# Tuning a minibinder against a Bacteroidota nucleotidyltransferase domain

The most distinctive residue at this site is a target leucine that projects from a helix, with other greasy side chains beside it and charged ones around the rim. The target is a polymerase beta nucleotidyltransferase domain-containing protein from Bacteroidota, and the sequence here may be just one domain of it.

Target sequence: MNKNLNVGLSSCDLESIVKIIKQCSKVNEVILFGSRAKGTFSNGSDIDIALKGENILLNDVLDLSIELEGLNLPYKFDLIIFNRIKEKALIEHISRVGISL

Starting minibinder, 69 residues: SAYARKLLYFVVYVRDAMANGKLPKDPKVIDVFDNAQVIAEAAAELMKIYTEEEVDEYARLYEEYLKSQ

Modelled complex:
């Protein structure tokens, strides 16, 4: 992972987040999007993550969200399943500005 | 946000409670878990089924469960 990402998160925090998410074998790509990927974030900005993979379900998102809460970081995570996004504007946003972690 | 965390805990509580027999396996609830793409969507659909008091209680119960781990 690129340790010099300017997304408002330490490389240590990014590594911890990715390590947890990659424990889910269904996930093959972790994409940061939203304000942190655009560089328009503030200190309180959420961490918006799109999950790419095979057969990712809401139950997987729930389990990952609870695991990420266990890091006790001062951030809120918004996880979405990329393959299930129906909103064209969101797909285009992630494709344009998303950062593969 | 505190509200997003509350919704997460509420949704997880419902899933776990159905799995362990504390809540009935309601087909309408199962349909929500089968079809929602994000936690906020699942929470919004479940709030059509459960009362505000149940939502608050389930989120609080899950939070207490996590503290006991």
């Amino acid at each position: 992972m690129n340790k010099n990402l300017n997304v408002g998160l330490s490389s240590c925090d990014l590594e911890s987040i990715v390590k947890i998410i990659k424990q889910c074998s269904k996930v093959n790509e972790v994409i940061l999007f939203g304000s942190r990927a655009k560089g328009t974030f503030s200190n309180g900005s959420d961490i918006d993550i799109a999950l790419k993979g095979e057969n990712i379900l809401l139950n997987d998102v729930l389990d990952l969200s609870i695991e990420l809460e266990g890091l006790n970081l001062p951030y809120k995570f918004d996880l979405i399943i990329f393959n299930r996004i129906k909103e064209k504007a969101l797909i285009e946003h992630i494709s344009r500005v998303g950062i593969s972690l | 946000s505190a509200y997003a965390r509350k919704l997460l805990y509420f949704v997880v509580y419902v899933r776990d409670a159905m799995a362990n027999g504390k809540l009935p396996k309601d087909p309408k609830v199962i349909d929500v878990f089968d079809n929602a793409q994000v936690i906020a969507e699942a929470a919004a659909e479940l709030m059509k089924i459960y009362t505000e008091e149940e939502v608050d209680e389930y989120a609080r119960l899950y939070e207490e469960y996590l503290k006991s781990q």

That leucine is target L62. Binder helix 1 lies across it and runs past target I66 and E69, while the loop between binder helices 2 and 3 reaches target I80 and R84. All structures and binding effects below are computed, and would need experiments to confirm them. Each variant is made from, and compared with, the best design so far, which I call the template.

## 1. L to Y at position 8

Predicted affinity is lower with Y in place of L at position 8. The leucine, in binder helix 1, rests against target S65 and I66. Tyrosine keeps those contacts, reaches target L62 and hydrogen bonds to the I66 backbone, and the binder gains contacts around its loop. However, binder Y9 and Y62 both lose touch with I66, so the larger ring may disturb its neighbours' fit. L8 stays.

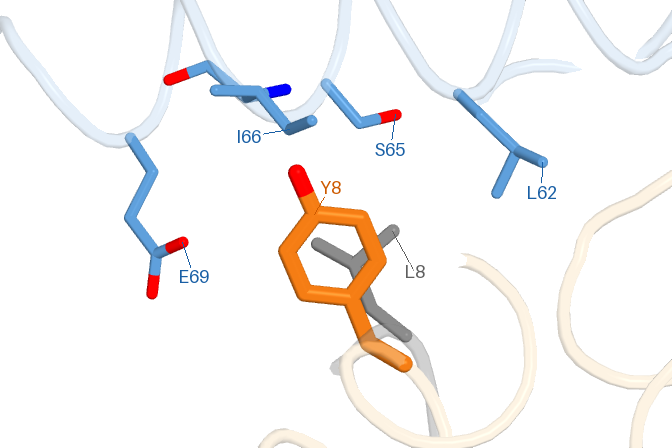
L to Y at position 8, with the old side chain in gray, the new one in orange, and target L62, S65, I66 and E69 in blue. Each close-up shows one of several predicted models, with close polar atoms joined by dashes; a bond that most other predictions lack is treated as absent in the text.

## 2. A to K at position 2

Changing A to K at position 2 is expected to reduce affinity sharply. The alanine, at the start of helix 1, only grazes target K76, and the lysine variant cannot be placed reliably on the target. Repulsion between the two lysines is a plausible cause, though there is no dependable structure to show it.

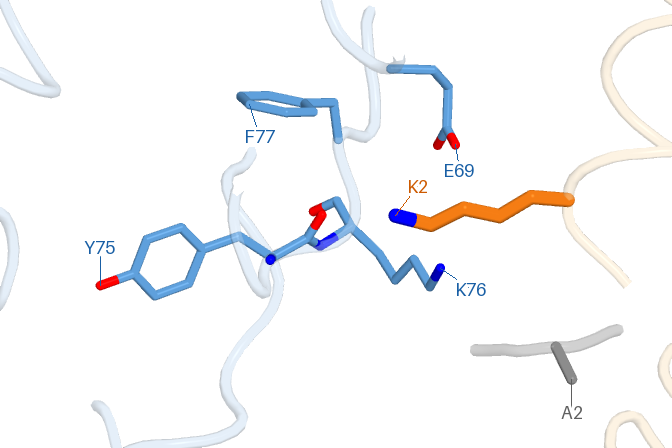
A to K at position 2, overlaid on the template's pose, with target E69, Y75, K76 and F77.

## 3. A to W at position 2

A to W at position 2 is predicted to be neutral. Alanine's marginal contact with target K76 gives way to a tryptophan with no consistent partner. Since such a large residue is tolerated, lysine's problem is more likely charge than size. The template keeps A2.

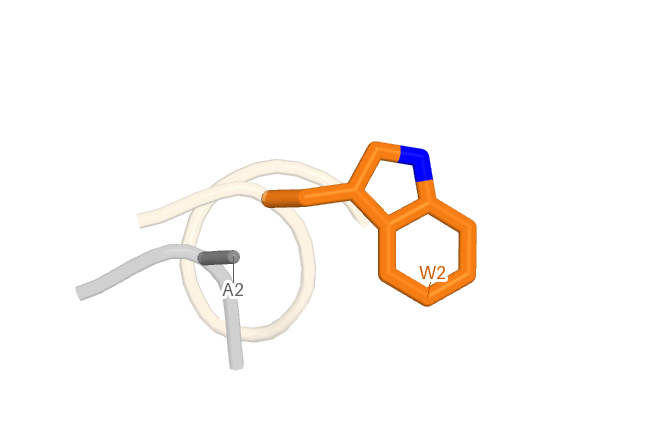
A to W at position 2, with no target residue near enough to draw.

## 4. A to L at position 36

The variant with A to L at position 36 scores far below the template. This loop alanine uses its backbone to hydrogen bond to target R84, and with leucine the binding mode becomes uncertain. Leucine has the same backbone groups, so I suspect its bulk crowds the space near target L58 or reshapes the loop.

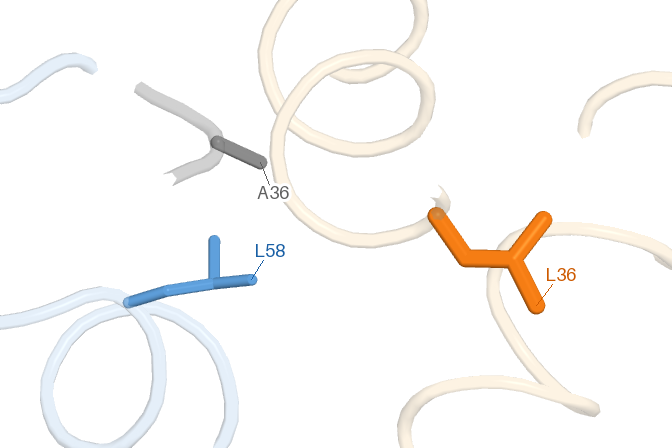
A to L at position 36, placed on the template's pose beside target L58.

## 5. F to Y at position 33

F to Y at position 33 is predicted to be strongly deleterious. The phenylalanine, in helix 2, nestles against target L58 and L62, whereas the tyrosine variant yields no trustworthy complex. Tyrosine adds only a hydroxyl, which may be costly to bury among leucines without a hydrogen bond partner.

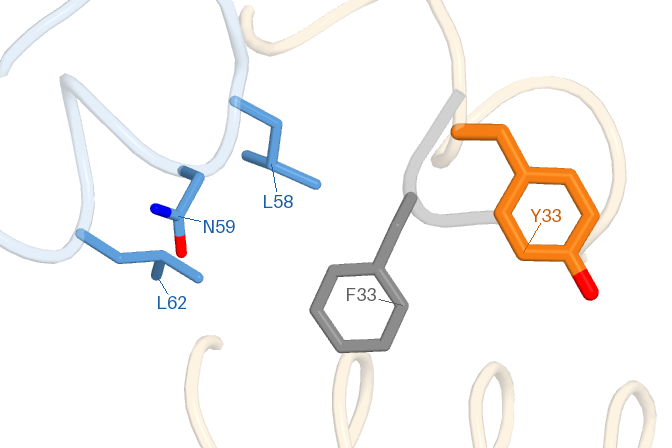
F to Y at position 33, with target L58, N59 and L62.

## 6. F to M at position 33

Mutating F to M at position 33 is expected to hurt badly. The ring's contacts with target L58 and L62 have no clear replacement, because the variant's placement is unresolved. Methionine is hydrophobic but flexible, which suggests that greasiness alone cannot stand in for a flat, rigid ring.

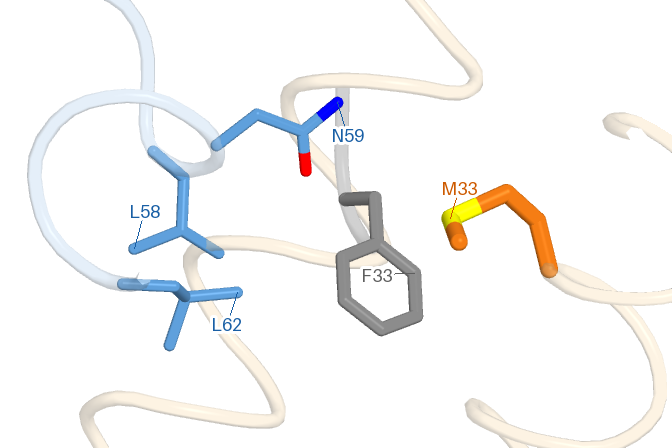
F to M at position 33, overlaid on the template's pose near target L58, N59 and L62.

## 7. R to H at position 5

R to H at position 5 is expected to enhance affinity. The arginine in helix 1 forms a salt bridge with target E69, but also brings its positive charge close to target K76. Histidine, usually uncharged, still lies against E69 and hydrogen bonds to it, probably with less repulsion.

Further away, the backbone of binder F33 gains a hydrogen bond to target R84, while binder Q37 meets target I80 and pairs backbone to backbone with I81. These contacts may contribute, although they also appear in the lower-scoring Y8 variant. H5 goes into the template.

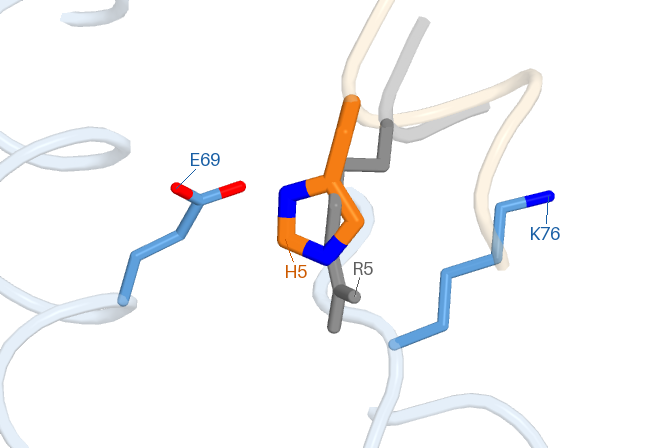
R to H at position 5, with target E69 and K76.

## 8. L to H at position 8

With L to H at position 8, predicted affinity is much lower. In the current template, the leucine touches target S65, I66 and E69, while the histidine variant has no well-defined docking. Both replacements tried here carry polar rings and both lose ground, so this stretch of target helix seems to prefer an aliphatic partner.

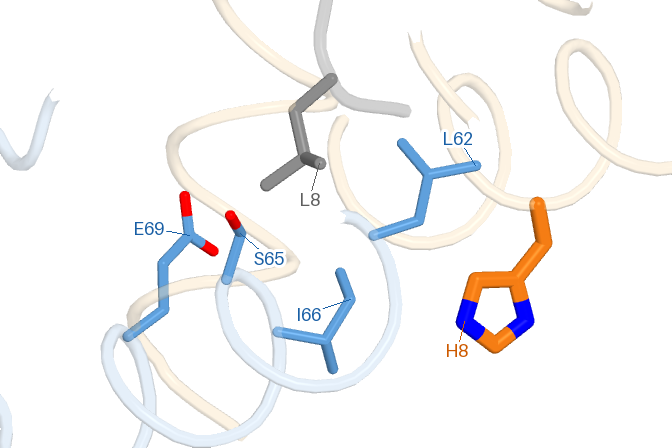
L to H at position 8, set on the template's pose with target L62, S65, I66 and E69.

## 9. V to S at position 12

V to S at position 12 scores above the template. The valine, in helix 1, contacts target L62 and I66, whereas serine merely brushes L62. Meanwhile, binder L8 picks up target L62 and binder L66 picks up target I66. Serine's own contacts do not explain the gain, but removing a branched side chain may let the surrounding residues settle closer. S12 is carried forward with H5.

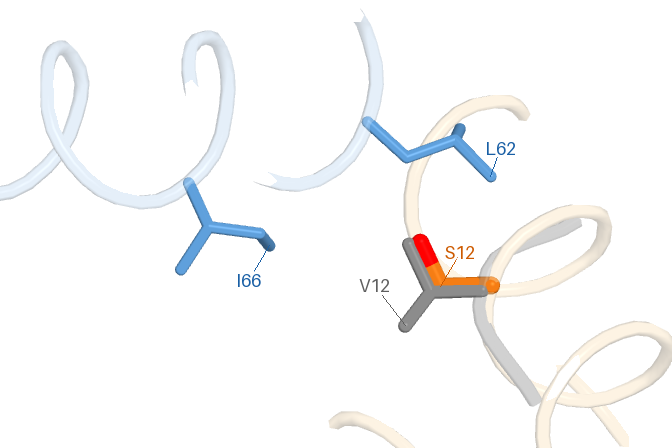
V to S at position 12, with target L62 and I66.

## 10. F to I at position 33

Predicted affinity falls steeply for F to I at position 33. The phenylalanine now leans on target L58 and makes a backbone hydrogen bond to target R84, but isoleucine leaves the complex too uncertain to interpret. With tyrosine, methionine and isoleucine all faring poorly, the position appears to need both an aromatic shape and a nonpolar tip.

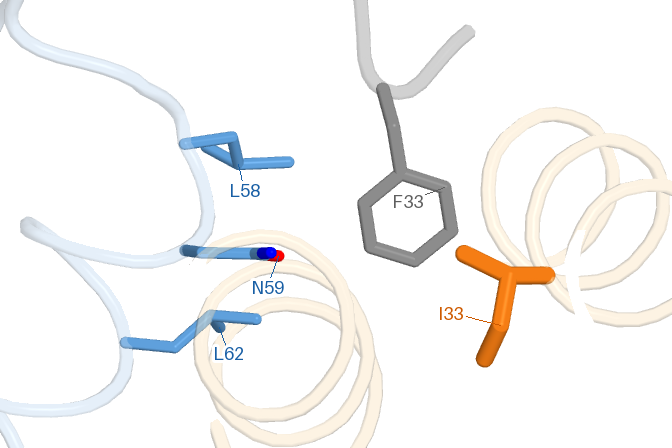
F to I at position 33, superimposed on the template's pose with target L58, N59 and L62.

## 11. I to V at position 39

I to V at position 39 leaves predicted affinity about the same. The isoleucine in helix 3 touches target V61 and L62, and the shorter valine retains only L62. The V61 contact therefore looks dispensable, but with nothing gained, I39 remains.

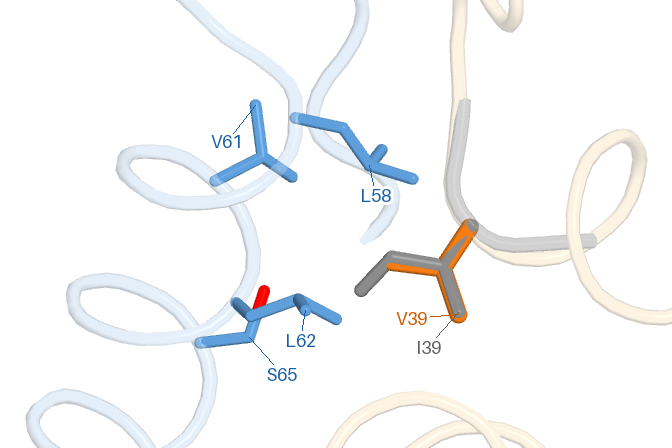
I to V at position 39, with target L58, V61, L62 and S65.

## 12. H to N at position 5

The mutation H to N at position 5 scores roughly level with the template. Asparagine preserves the hydrogen bond to target E69 without histidine's packing, and binder Q37 adds a contact with target I85. This fits the idea that an uncharged hydrogen bond donor is enough here. The template retains H5.

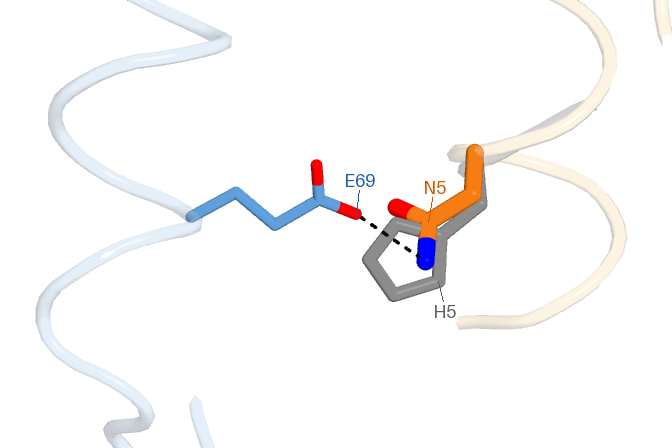
H to N at position 5, with target E69.

## 13. D to Y at position 34

D to Y at position 34 is expected to reduce affinity greatly. The aspartate in helix 2 hydrogen bonds to target R84 through its backbone, and no reliable arrangement emerges for the tyrosine variant. A backbone contact alone does not explain this. Losing a negative charge near the arginine, or adding bulk there, could be responsible.

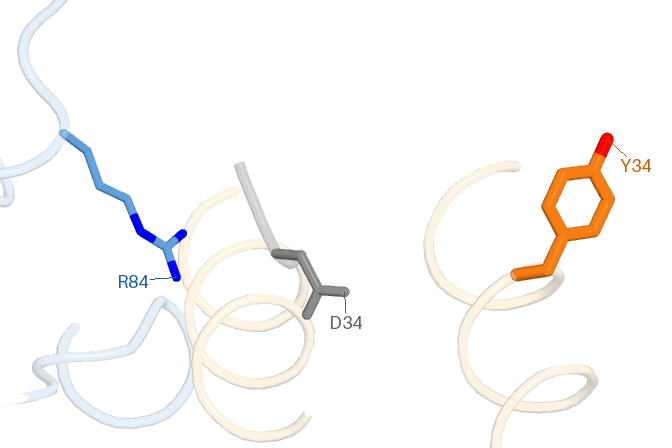
D to Y at position 34, overlaid on the template's pose next to target R84.

## 14. L to G at position 66

Going from L to G at position 66 is expected neither to help nor to hurt. The binder's leucine, in helix 4, touches target I66, while glycine makes no lasting contact. Binder L8 also loses target E69, which gains a salt bridge from binder K67. Either these changes offset each other or the leucine contributes little. Binder L66 is kept.

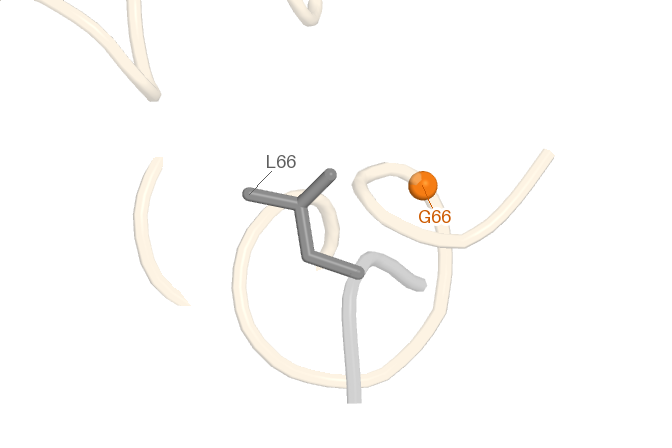
L to G at position 66, with the old binder laid onto the new pose and no target residue close enough to show.

## 15. Q to V at position 37

Q to V at position 37 is predicted to be highly deleterious. This loop glutamine lies against target I80 and R84, pairs with the I81 backbone, and hydrogen bonds to E87 and the K86 backbone. The valine variant finds no convincing position on the target. Its short, branched side chain cannot hydrogen bond, so it probably undoes much of that network.

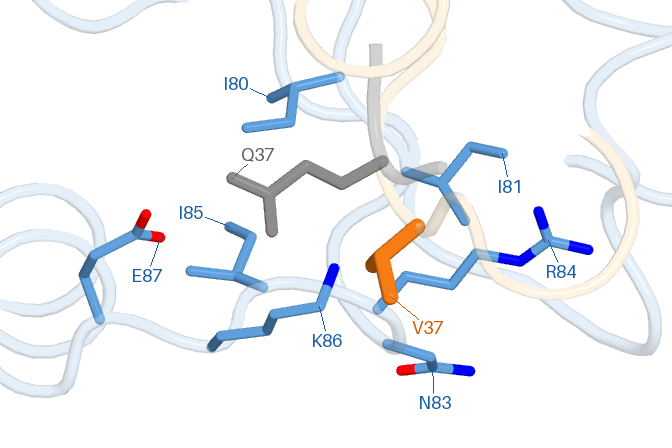
Q to V at position 37, placed on the template's pose among target residues including I80, I81, R84, K86 and E87.

## 16. V to N at position 38

V to N at position 38 is predicted to be beneficial. The loop valine contacts only I80 on the target strand. Asparagine keeps that contact and adds a hydrogen bond to target D78, while binder Q37 gains target I85. An amide likely suits this spot because the strand presents an acidic side chain next to a hydrophobic one. N38 joins the template.

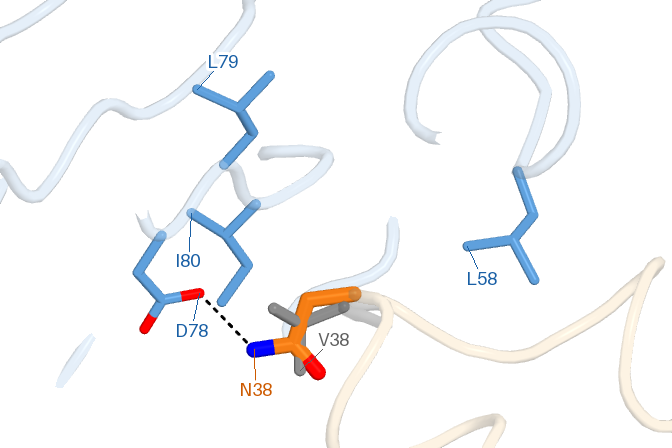
V to N at position 38, with target L58, D78, L79 and I80.

## 17. E to K at position 41

Predicted affinity is essentially unchanged by E to K at position 41. The glutamate in helix 3 forms a salt bridge with target K86, and lysine switches to neighbouring E87. Binder N35 and Q37 lose their hydrogen bonds to K86, and Q37 also loses target I85. With opposite charges side by side, the target can apparently accommodate either sign. E41 stays.

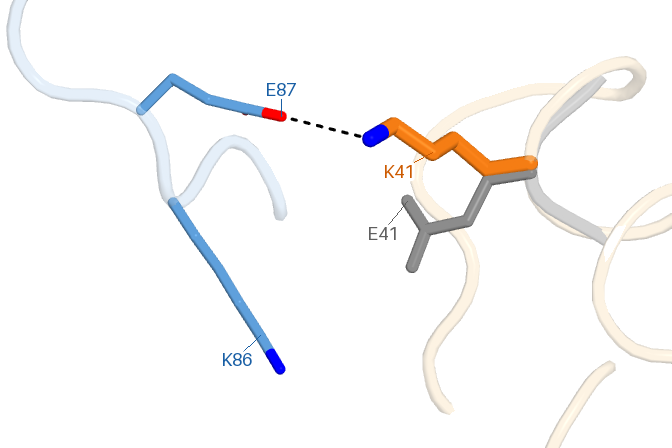
E to K at position 41, with target K86 and E87.

## The final design and what this target wants

The best design combines R to H at position 5, V to S at position 12 and V to N at position 38, and its predicted affinity is far higher than that of the start.

Final sequence: SAYAHKLLYFVSYVRDAMANGKLPKDPKVIDVFDNAQNIAEAAAELMKIYTEEEVDEYARLYEEYLKSQ

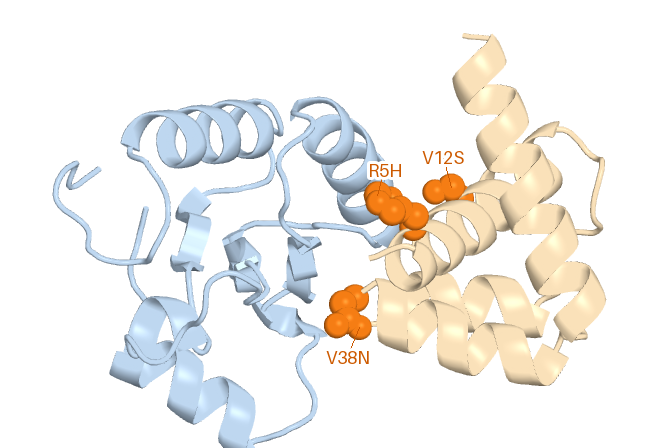
The whole final complex, with the target in pale blue, the binder in pale orange and the side chains that differ from the start as orange spheres.

The final complex is modelled with confidence, and the predictions favor a closely fitted nonpolar cover for target L58, L62 and I66. On the binder, that means phenylalanine at 33 and leucine at 8, supported by isoleucine or valine at 39, with serine preferred to valine at 12. Binder Y9, V11 and R15 also line this patch, with R15 bridging to target D63, but none of them is varied here.

Around the rim, the predictions favor uncharged hydrogen bond donors: histidine or asparagine at binder position 5 for target E69, glutamine at 37 for target K86 and E87, and asparagine at 38 for target D78. They also favor keeping binder D34 and the small A36, whose backbones engage target R84. Binder position 41 accepts either charge, and position 66 can lose its side chain.

The changes to avoid, according to these models, are positive charge at binder positions 2 or 5 near target K76, polar rings at 8, bulky replacements at 34 or 36, and giving up F33 or Q37.